Student: What is the target?

Tutor: It is a biofilm development regulator of the YmgB/AriR family, from Yersiniaceae, or possibly one domain of that protein.

Student: Here is the target sequence: MSIHYLTDDDAQQLGEMEKMLGRCMIDLIIRKRTINTANILSQIVKKMEETPDENQFLLYRNALEFVGTQAK

And here is the starting minibinder: NKNSKKKRRKKRRIKAIIEVVGRMLKRLKERGDFNEEALEAFTVLYDQIRERFEKLEDEDEELEFYLEELLEEIEDFEEELEDAEEDDD

Predicted structure:
Amino acid sequence: MSIHYLTDDDAQQLGEMEKMLGRCMIDLIIRKRTINTANILSQIVKKMEETPDENQFLLYRNALEFVGTQAK
Amino acid sequence: NKNSKKKRRKKRRIKAIIEVVGRMLKRLKERGDFNEEALEAFTVLYDQIRERFEKLEDEDEELEFYLEELLEEIEDFEEELEDAEEDDD
Repeated sequence: MSIHYLTDDDAQQLGEMEKMLGRCMIDLIIRKRTINTANILSQIVKKMEETPDENQFLLYRNALEFVGTQAK
Repeated sequence: NKNSKKKRRKKRRIKAIIEVVGRMLKRLKERGDFNEEALEAFTVLYDQIRERFEKLEDEDEELEFYLEELLEEIEDFEEELEDAEEDDD
């Protein structure tokens, strides 16, 4: 018997990552910058450096690696 | 010392970012995913991280070493990209 569940913490972390990535995309669009891999990754790094929350920093770190390894 | 703690946090964050970018490069190289869009992105990231390191105005030989290694890895990636493009007919 195998049961796979997302914990409340896992679901919250996924939700926070989605919000962060969405904000990065919105910031690029508002500033009329090109949506490309370099600009997306650069925005993630900027958010990592600006956040006062260490938990958000770690989430942004995971997002940076995910997006960076999926870029083609 | 509040300034000392803030500087240590910035150094830890710079190191973590270097490590992530290094892992991204390694994974792309292992998969054979050499492309110019990735190269441009890594170059921009390196320049961004280097700028942040220089703003610390602190001689940190360990971080400098990690930055130099990251640059070498990006240059290796560029070399592999050039080799792959020469095989394209």

Where does it sit?

Tutor: On a mostly helical surface. The binder's first helix lies along target M48, F57, R61, L64, E65 and T69, while its second runs past target T37, A38, L41, S42, V45 and E49. All structures and binding effects here are computed predictions, and none is an experimental measurement. Each mutant is made from, and compared with, the incumbent, meaning the best design so far. Changes always refer to binder positions.

Student: What does R to E at position 13 do?

Tutor: Predicted affinity decreases sharply, and no reliable bound arrangement emerges. In the first helix, binder R13 forms a salt bridge with target E54, hydrogen bonds to the backbone of M48 and T51, and rests against F57. Glutamate cannot donate those bonds and would probably repel E54.

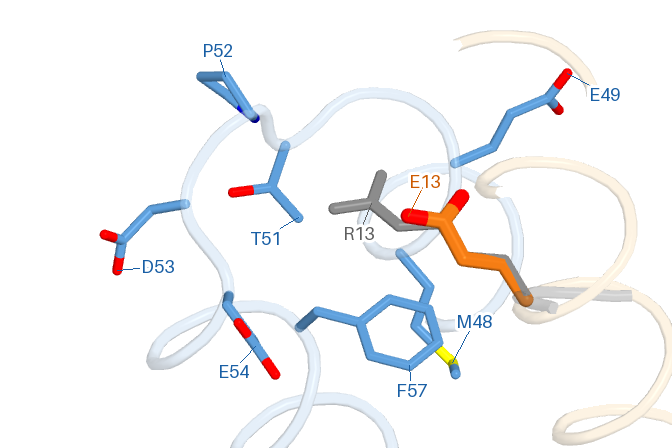
R to E at position 13 near target M48, T51, E54 and F57, with the old side chain gray, the new one orange and target residues blue. In every panel, a dashed line is a polar contact in that particular model; the description keeps to bonds found in a majority of the models.

Student: And E to H at position 37, in the second helix?

Tutor: Predicted affinity is essentially unchanged, so the incumbent stays. Binder E37 hydrogen bonds to the side chain and backbone of target T37, whereas histidine finds no lasting partner. Those bonds seem to be worth little, perhaps because water can replace them.

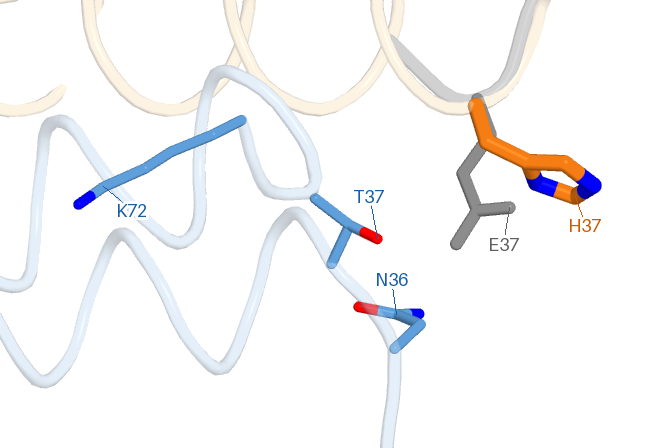
E to H at position 37, with target N36, T37 and K72.

Student: How about A to V at position 16?

Tutor: Predicted affinity increases, and this mutant becomes the incumbent. Alanine, in the first helix, touches only target F57. Valine keeps that contact and also reaches R61, so its extra methyl groups probably fill spare room between the aromatic ring and the arginine side chain.

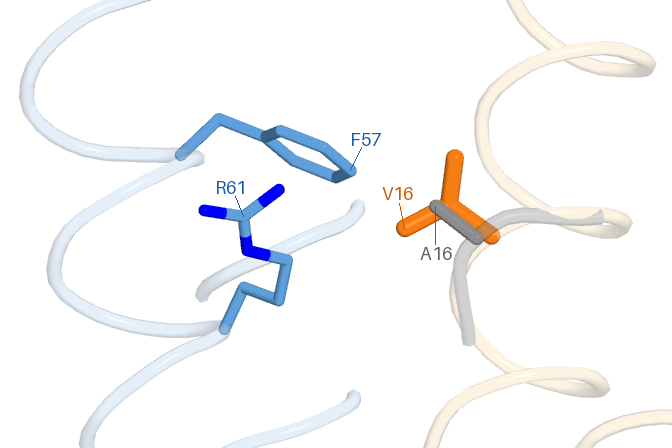
A to V at position 16, beside target F57 and R61.

Student: What about E to A at position 37, L to F at 45 and R to K at 52?

Tutor: The set is computed to be strongly unfavorable, with no dependable placement of the binder. In the incumbent, binder E37 only grazes target K72, L45 leans on target L41, and R52 pairs with target E49. Phenylalanine may crowd the second helix away, but the three effects cannot be separated.

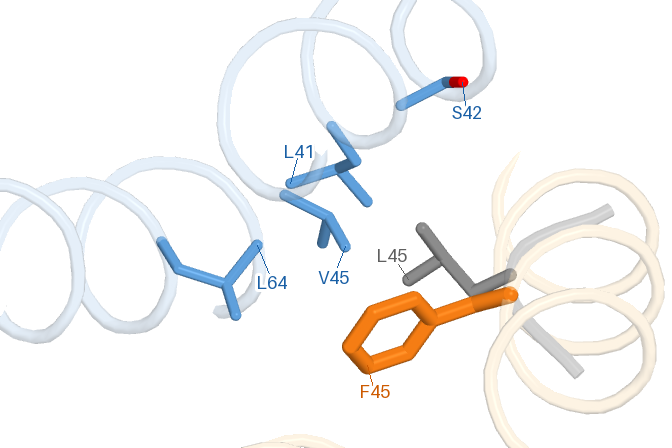
L to F at position 45, with target L41, S42, V45 and L64.

Student: What happens with R to H at position 27?

Tutor: Predicted affinity holds about level, and the incumbent remains. Histidine keeps the arginine's contact with target T69 but gives up its salt bridge to E65, and binder M24 also loses touch with E65. The bridge looks dispensable, possibly because binder R23 still pairs with that glutamate.

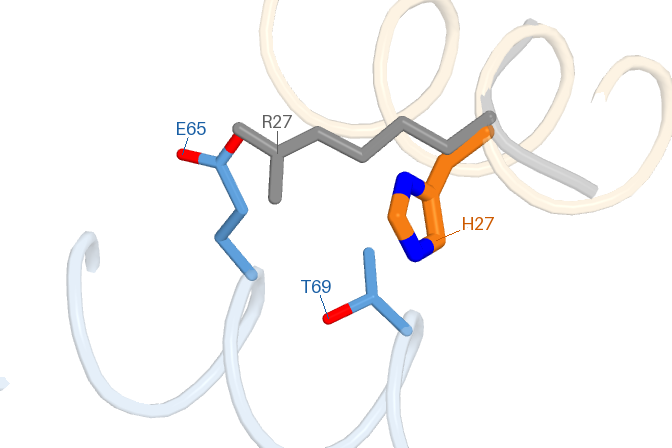
R to H at position 27, near target E65 and T69.

Student: Suppose we combine R to E at position 13, V to A at 20 and M to I at 24.

Tutor: Predicted affinity is far lower, and the binding geometry becomes uncertain. In the incumbent, binder V20 sits against target R61, L64 and E65, and M24 spans L64, E65, G68 and T69. The charge reversal at 13 was very damaging alone and could explain everything, so we learn little about the other changes.

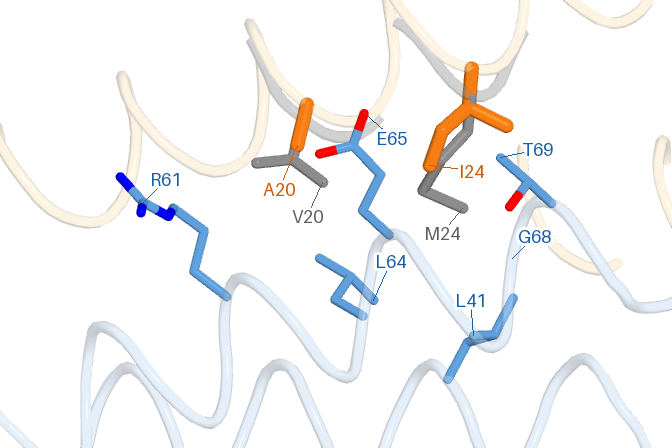
M to I at position 24 and V to A at 20, overlaid on the earlier design's pose, with target R61, L64, E65, G68 and T69.

Student: And R to K at position 23, N to D at 35 and R to W at 52?

Tutor: Together they are predicted to destabilize the complex greatly. Lysine preserves the salt bridge to target E65, while aspartate, in the binder's loop, loses a faint contact with target K72. Tryptophan trades the salt bridge with target E49 for a hydrogen bond and spreads over V45 and K46. Binder M24 and L45 also gain contacts, so the contacts do not readily explain the drop.

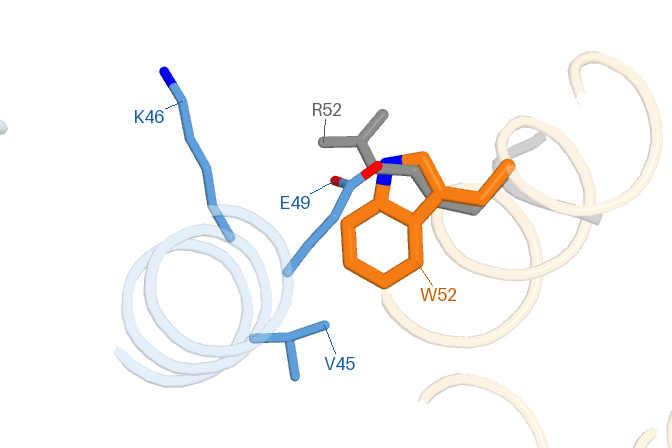
R to W at position 52, with target V45, K46 and E49.

Student: What does A to N at position 41 do?

Tutor: It is computed to be roughly neutral and is not kept. Alanine, in the second helix, touches target T37 and A38. Asparagine touches target T37 and L41 and hydrogen bonds to the backbone of A38. The cost of taking its amide out of water may cancel that gain.

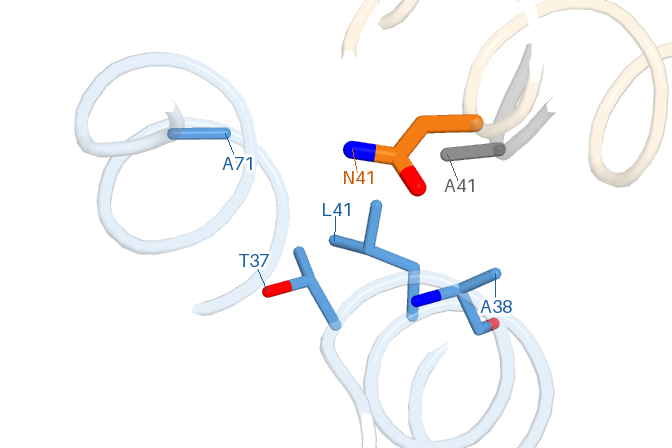
A to N at position 41, with target T37, A38, L41 and A71.

Student: And N to R at position 35?

Tutor: Predicted affinity hardly moves, so the incumbent stands. Where asparagine just brushes target K72, arginine lies against it and hydrogen bonds to the backbone of A71. These contacts join a binder loop to the target's tail, where flexibility may limit their value.

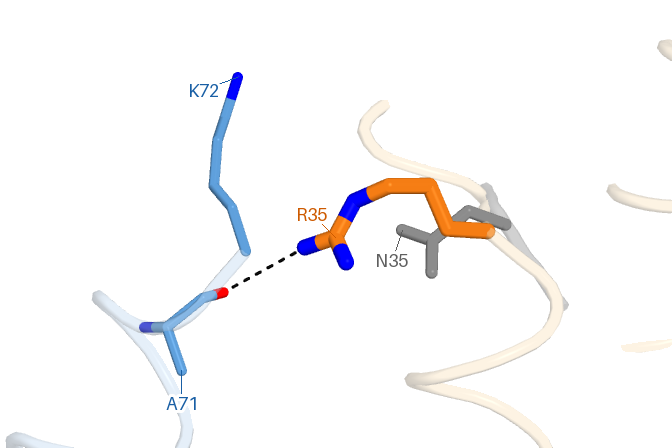
N to R at position 35, beside target A71 and K72.

Student: How do M to F at position 24, R to A at 27 and A to R at 41 fare?

Tutor: Predicted affinity is lower. Phenylalanine and arginine meet the same target residues as their predecessors, while alanine at 27 abandons target E65 and T69. Binder V20 also loses target R61, and binder R31 loses its backbone hydrogen bond to target T69. The first helix may sit less snugly, though no single change can be blamed.

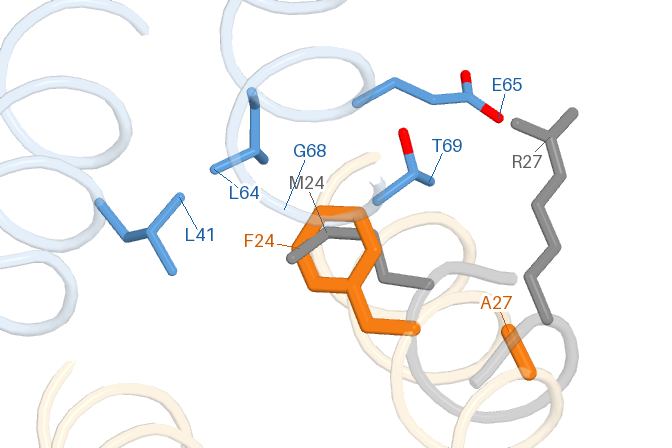
M to F at position 24 and R to A at 27, with target L64, E65, G68 and T69.

Student: What about V to W at position 16?

Tutor: Predicted affinity decreases steeply, and the binder has no convincing docked position. Valine fits against target F57 and R61, and the much larger indole ring probably cannot. The space there seems to reward only a modest step up from alanine.

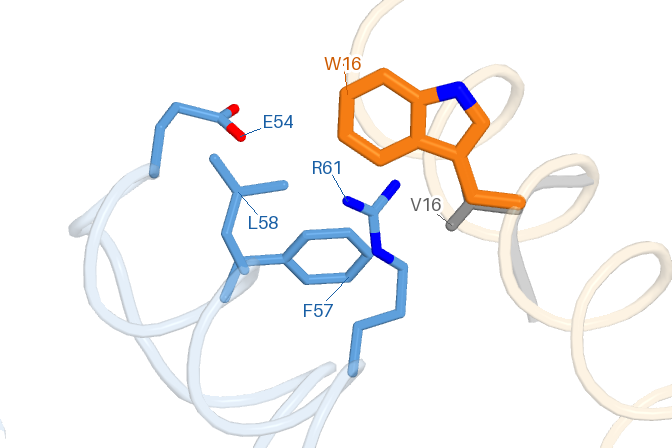
V to W at position 16, with target E54, F57, L58 and R61.

Student: Take I to A at position 17, A to S at 41 and V to I at 44.

Tutor: That combination is computed to be highly unfavorable. Binder I17 covers target V45 and M48, but alanine scarcely reaches M48. Serine keeps target A38 and loses T37, and isoleucine only skims target A38 and S42, where valine sat against A38. Binder M24 also leaves target L64 and E65. Thinner hydrophobic packing is a plausible cause, although none of these changes is isolated.

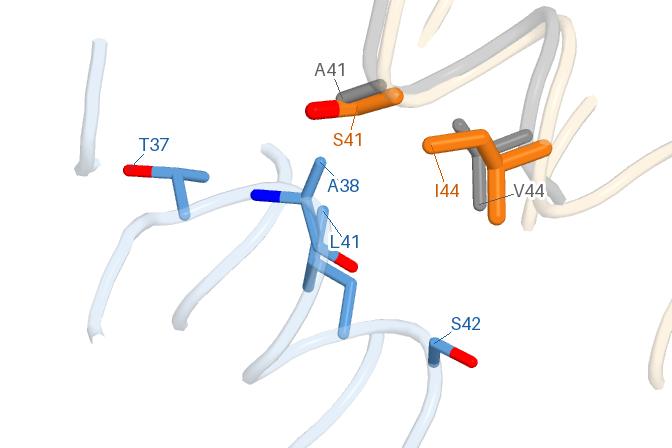
A to S at position 41 and V to I at 44, with target T37, A38, L41 and S42.

Student: And V to I at position 21, L to F at 45 and R to K at 52?

Tutor: They are predicted to destabilize the complex severely, leaving no trustworthy bound structure. Binder V21 has no regular target partner, while L45 and R52 meet target L41 and E49. The same changes at 45 and 52 appeared in an earlier large loss, which casts suspicion on that pair without distinguishing between them.

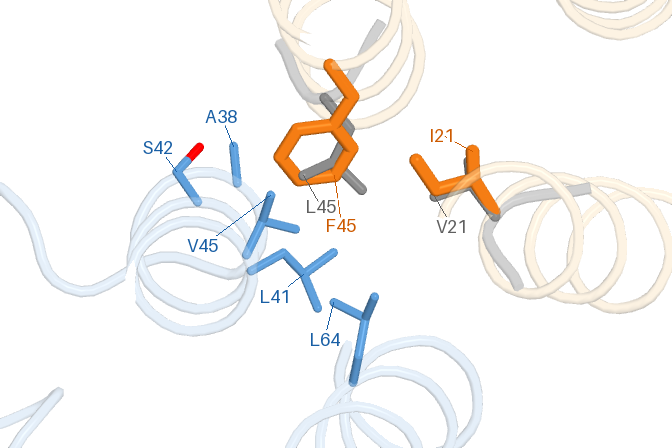
L to F at position 45 and V to I at 21, with target A38, L41, V45 and L64.

Student: What does Q to N at position 48 do?

Tutor: Predicted affinity decreases. Binder Q48 hydrogen bonds to both the side chain and backbone of target S42 and nestles against S42 and V45. Asparagine keeps only the side-chain bond, although binder L45 picks up target V45. Being a methylene shorter, it probably lacks the necessary reach.

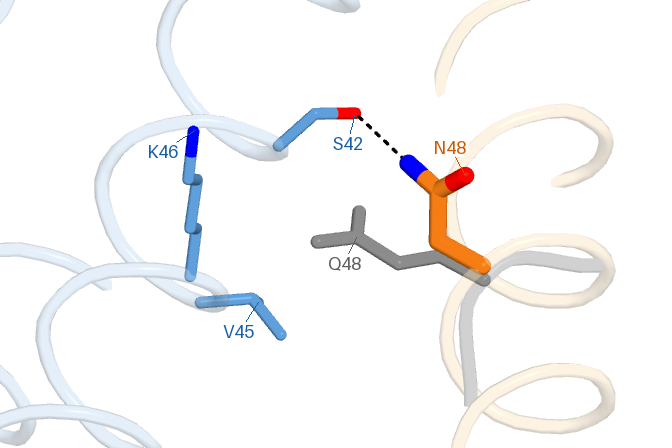
Q to N at position 48, with target S42, V45 and K46.

Student: What about M to I at position 24, A to N at 41 and R to I at 52?

Tutor: Predicted affinity is much higher, and this mutant takes over as incumbent. Binder I24 keeps target E65, G68 and T69 but not L64. Binder N41 moves from target T37 and A38 to L41, I52 touches target E49 without a salt bridge, and binder E37 gains target A71. Asparagine alone was neutral, which points to the isoleucines or to the combination. Compact, branched side chains may seat better, but the contacts do not account for so large a gain.

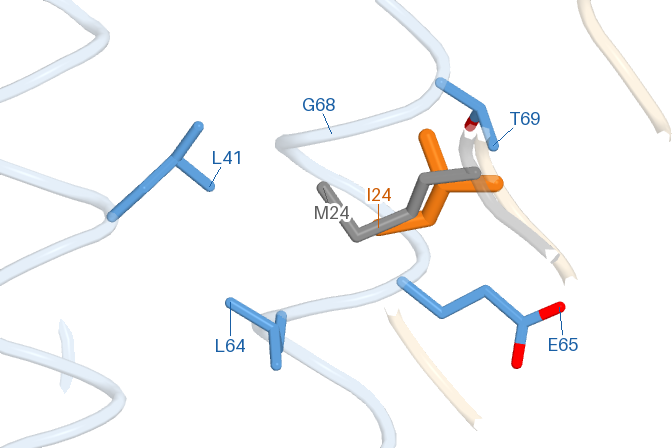
M to I at position 24, with target L41, L64, E65, G68 and T69.

Student: And I to M at position 17, R to H at 27 and E to Y at 40?

Tutor: Predicted affinity is about the same, and the incumbent is retained. Methionine keeps target V45 and M48 and adds E49, histidine again drops the bridge to target E65, and tyrosine settles on target A38, which glutamate hardly reached. Binder K55 gains a salt bridge to target E49, while binder E37 and V44 lose target A71 and A38, respectively. Gains and losses may balance.

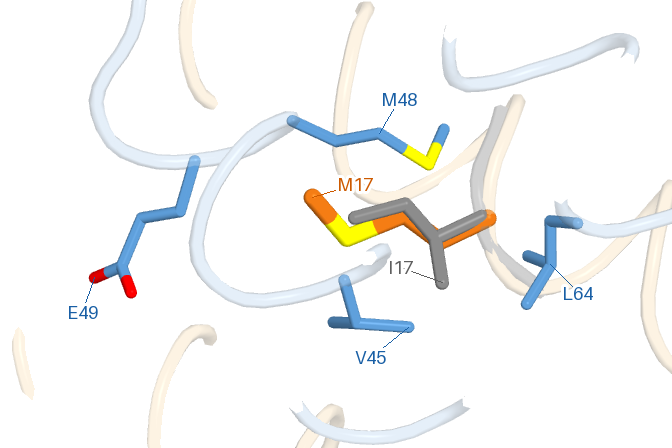
I to M at position 17, with target V45, M48, E49 and L64.

Student: How about V to Y at position 16, R to Q at 23 and E to D at 37?

Tutor: Predicted affinity decreases greatly. Tyrosine adds target M48 and a hydrogen bond to R61, but glutamine forfeits the bridge to target E65, and aspartate loses target T37, A71 and K72. Contacts also shift around binder R13, V20 and Q48. Crowding at 16 would fit the tryptophan result, though the lost polar contacts may contribute.

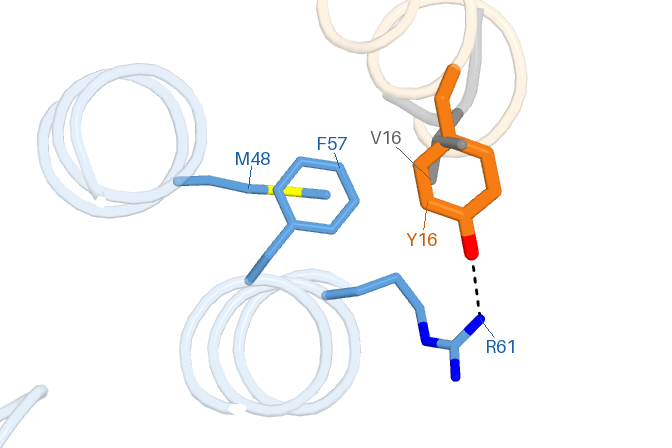
V to Y at position 16, with target M48, F57 and R61.

Student: What of I to K at position 24, A to L at 38 and V to W at 44?

Tutor: The mutant is computed to be very unfavorable, and its placement on the target is unresolved. Binder I24 lies against target E65, G68 and T69, binder A38 grazes target A71, and binder V44 meets target A38. A partly buried charge at 24 or excess bulk at 38 or 44 could each be responsible.

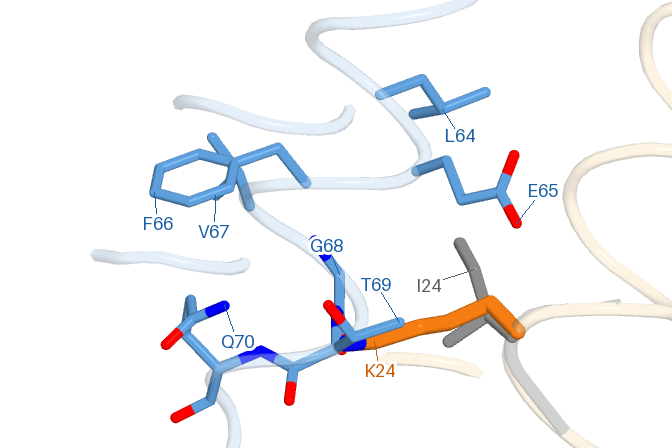
I to K at position 24, overlaid on the earlier design's pose, with target L64, E65, G68 and T69.

Student: And A to K at position 38?

Tutor: This is predicted to destabilize the complex. Alanine lightly touches target A71, and lysine only skims A71 and K72. Binder I24 and N41 gain contacts, but binder N35 loses target K72, and binder E37 loses target A71 and its hydrogen bond to T37. A long, positive side chain beside K72 may unsettle this edge.

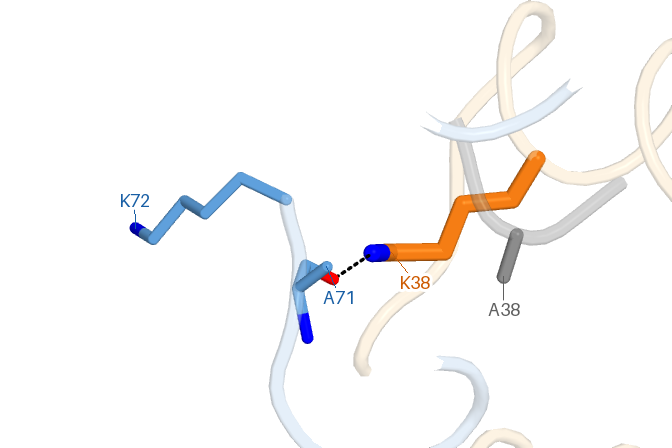
A to K at position 38, beside target A71 and K72.

Student: Which design comes out best overall?

Tutor: The one carrying A to V at position 16, M to I at 24, A to N at 41 and R to I at 52. Its predicted affinity is far higher than the starting design's, and its interface is modelled with confidence.

Its sequence is: NKNSKKKRRKKRRIKVIIEVVGRILKRLKERGDFNEEALENFTVLYDQIREIFEKLEDEDEELEFYLEELLEEIEDFEEELEDAEEDDD

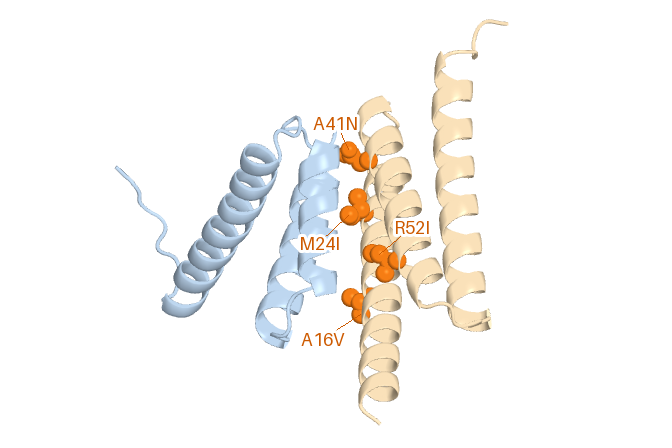
The whole final complex, with the target pale blue, the binder pale orange and side chains that differ from the start as orange spheres.

Student: So what does this target want from a binder?

Tutor: On the first helix, the predictions favor arginine at 13, facing target E54 and nearby backbone, and a small branched side chain at 16, against target F57 and R61. A row of aliphatic residues follows: isoleucine or perhaps methionine at 17, valine at 20 and isoleucine at 24. On the second helix, they favor glutamine at 48 to reach target S42. The best design has valine at 44, leucine at 45 and isoleucine at 52, though these are varied only alongside other changes. Positions 27, 35, 37 and 41 each tolerate a swap, and extra hydrogen bonds at 35 or 41 bring no clear predicted benefit.

The predictions argue against glutamate at 13, a large aromatic at 16, asparagine at 48 and lysine at 38. Less certainly, they disfavor alanine at 17 and phenylalanine at 45 paired with lysine at 52. Overall, they favor side chains that fit the available space over those that simply touch more of the target.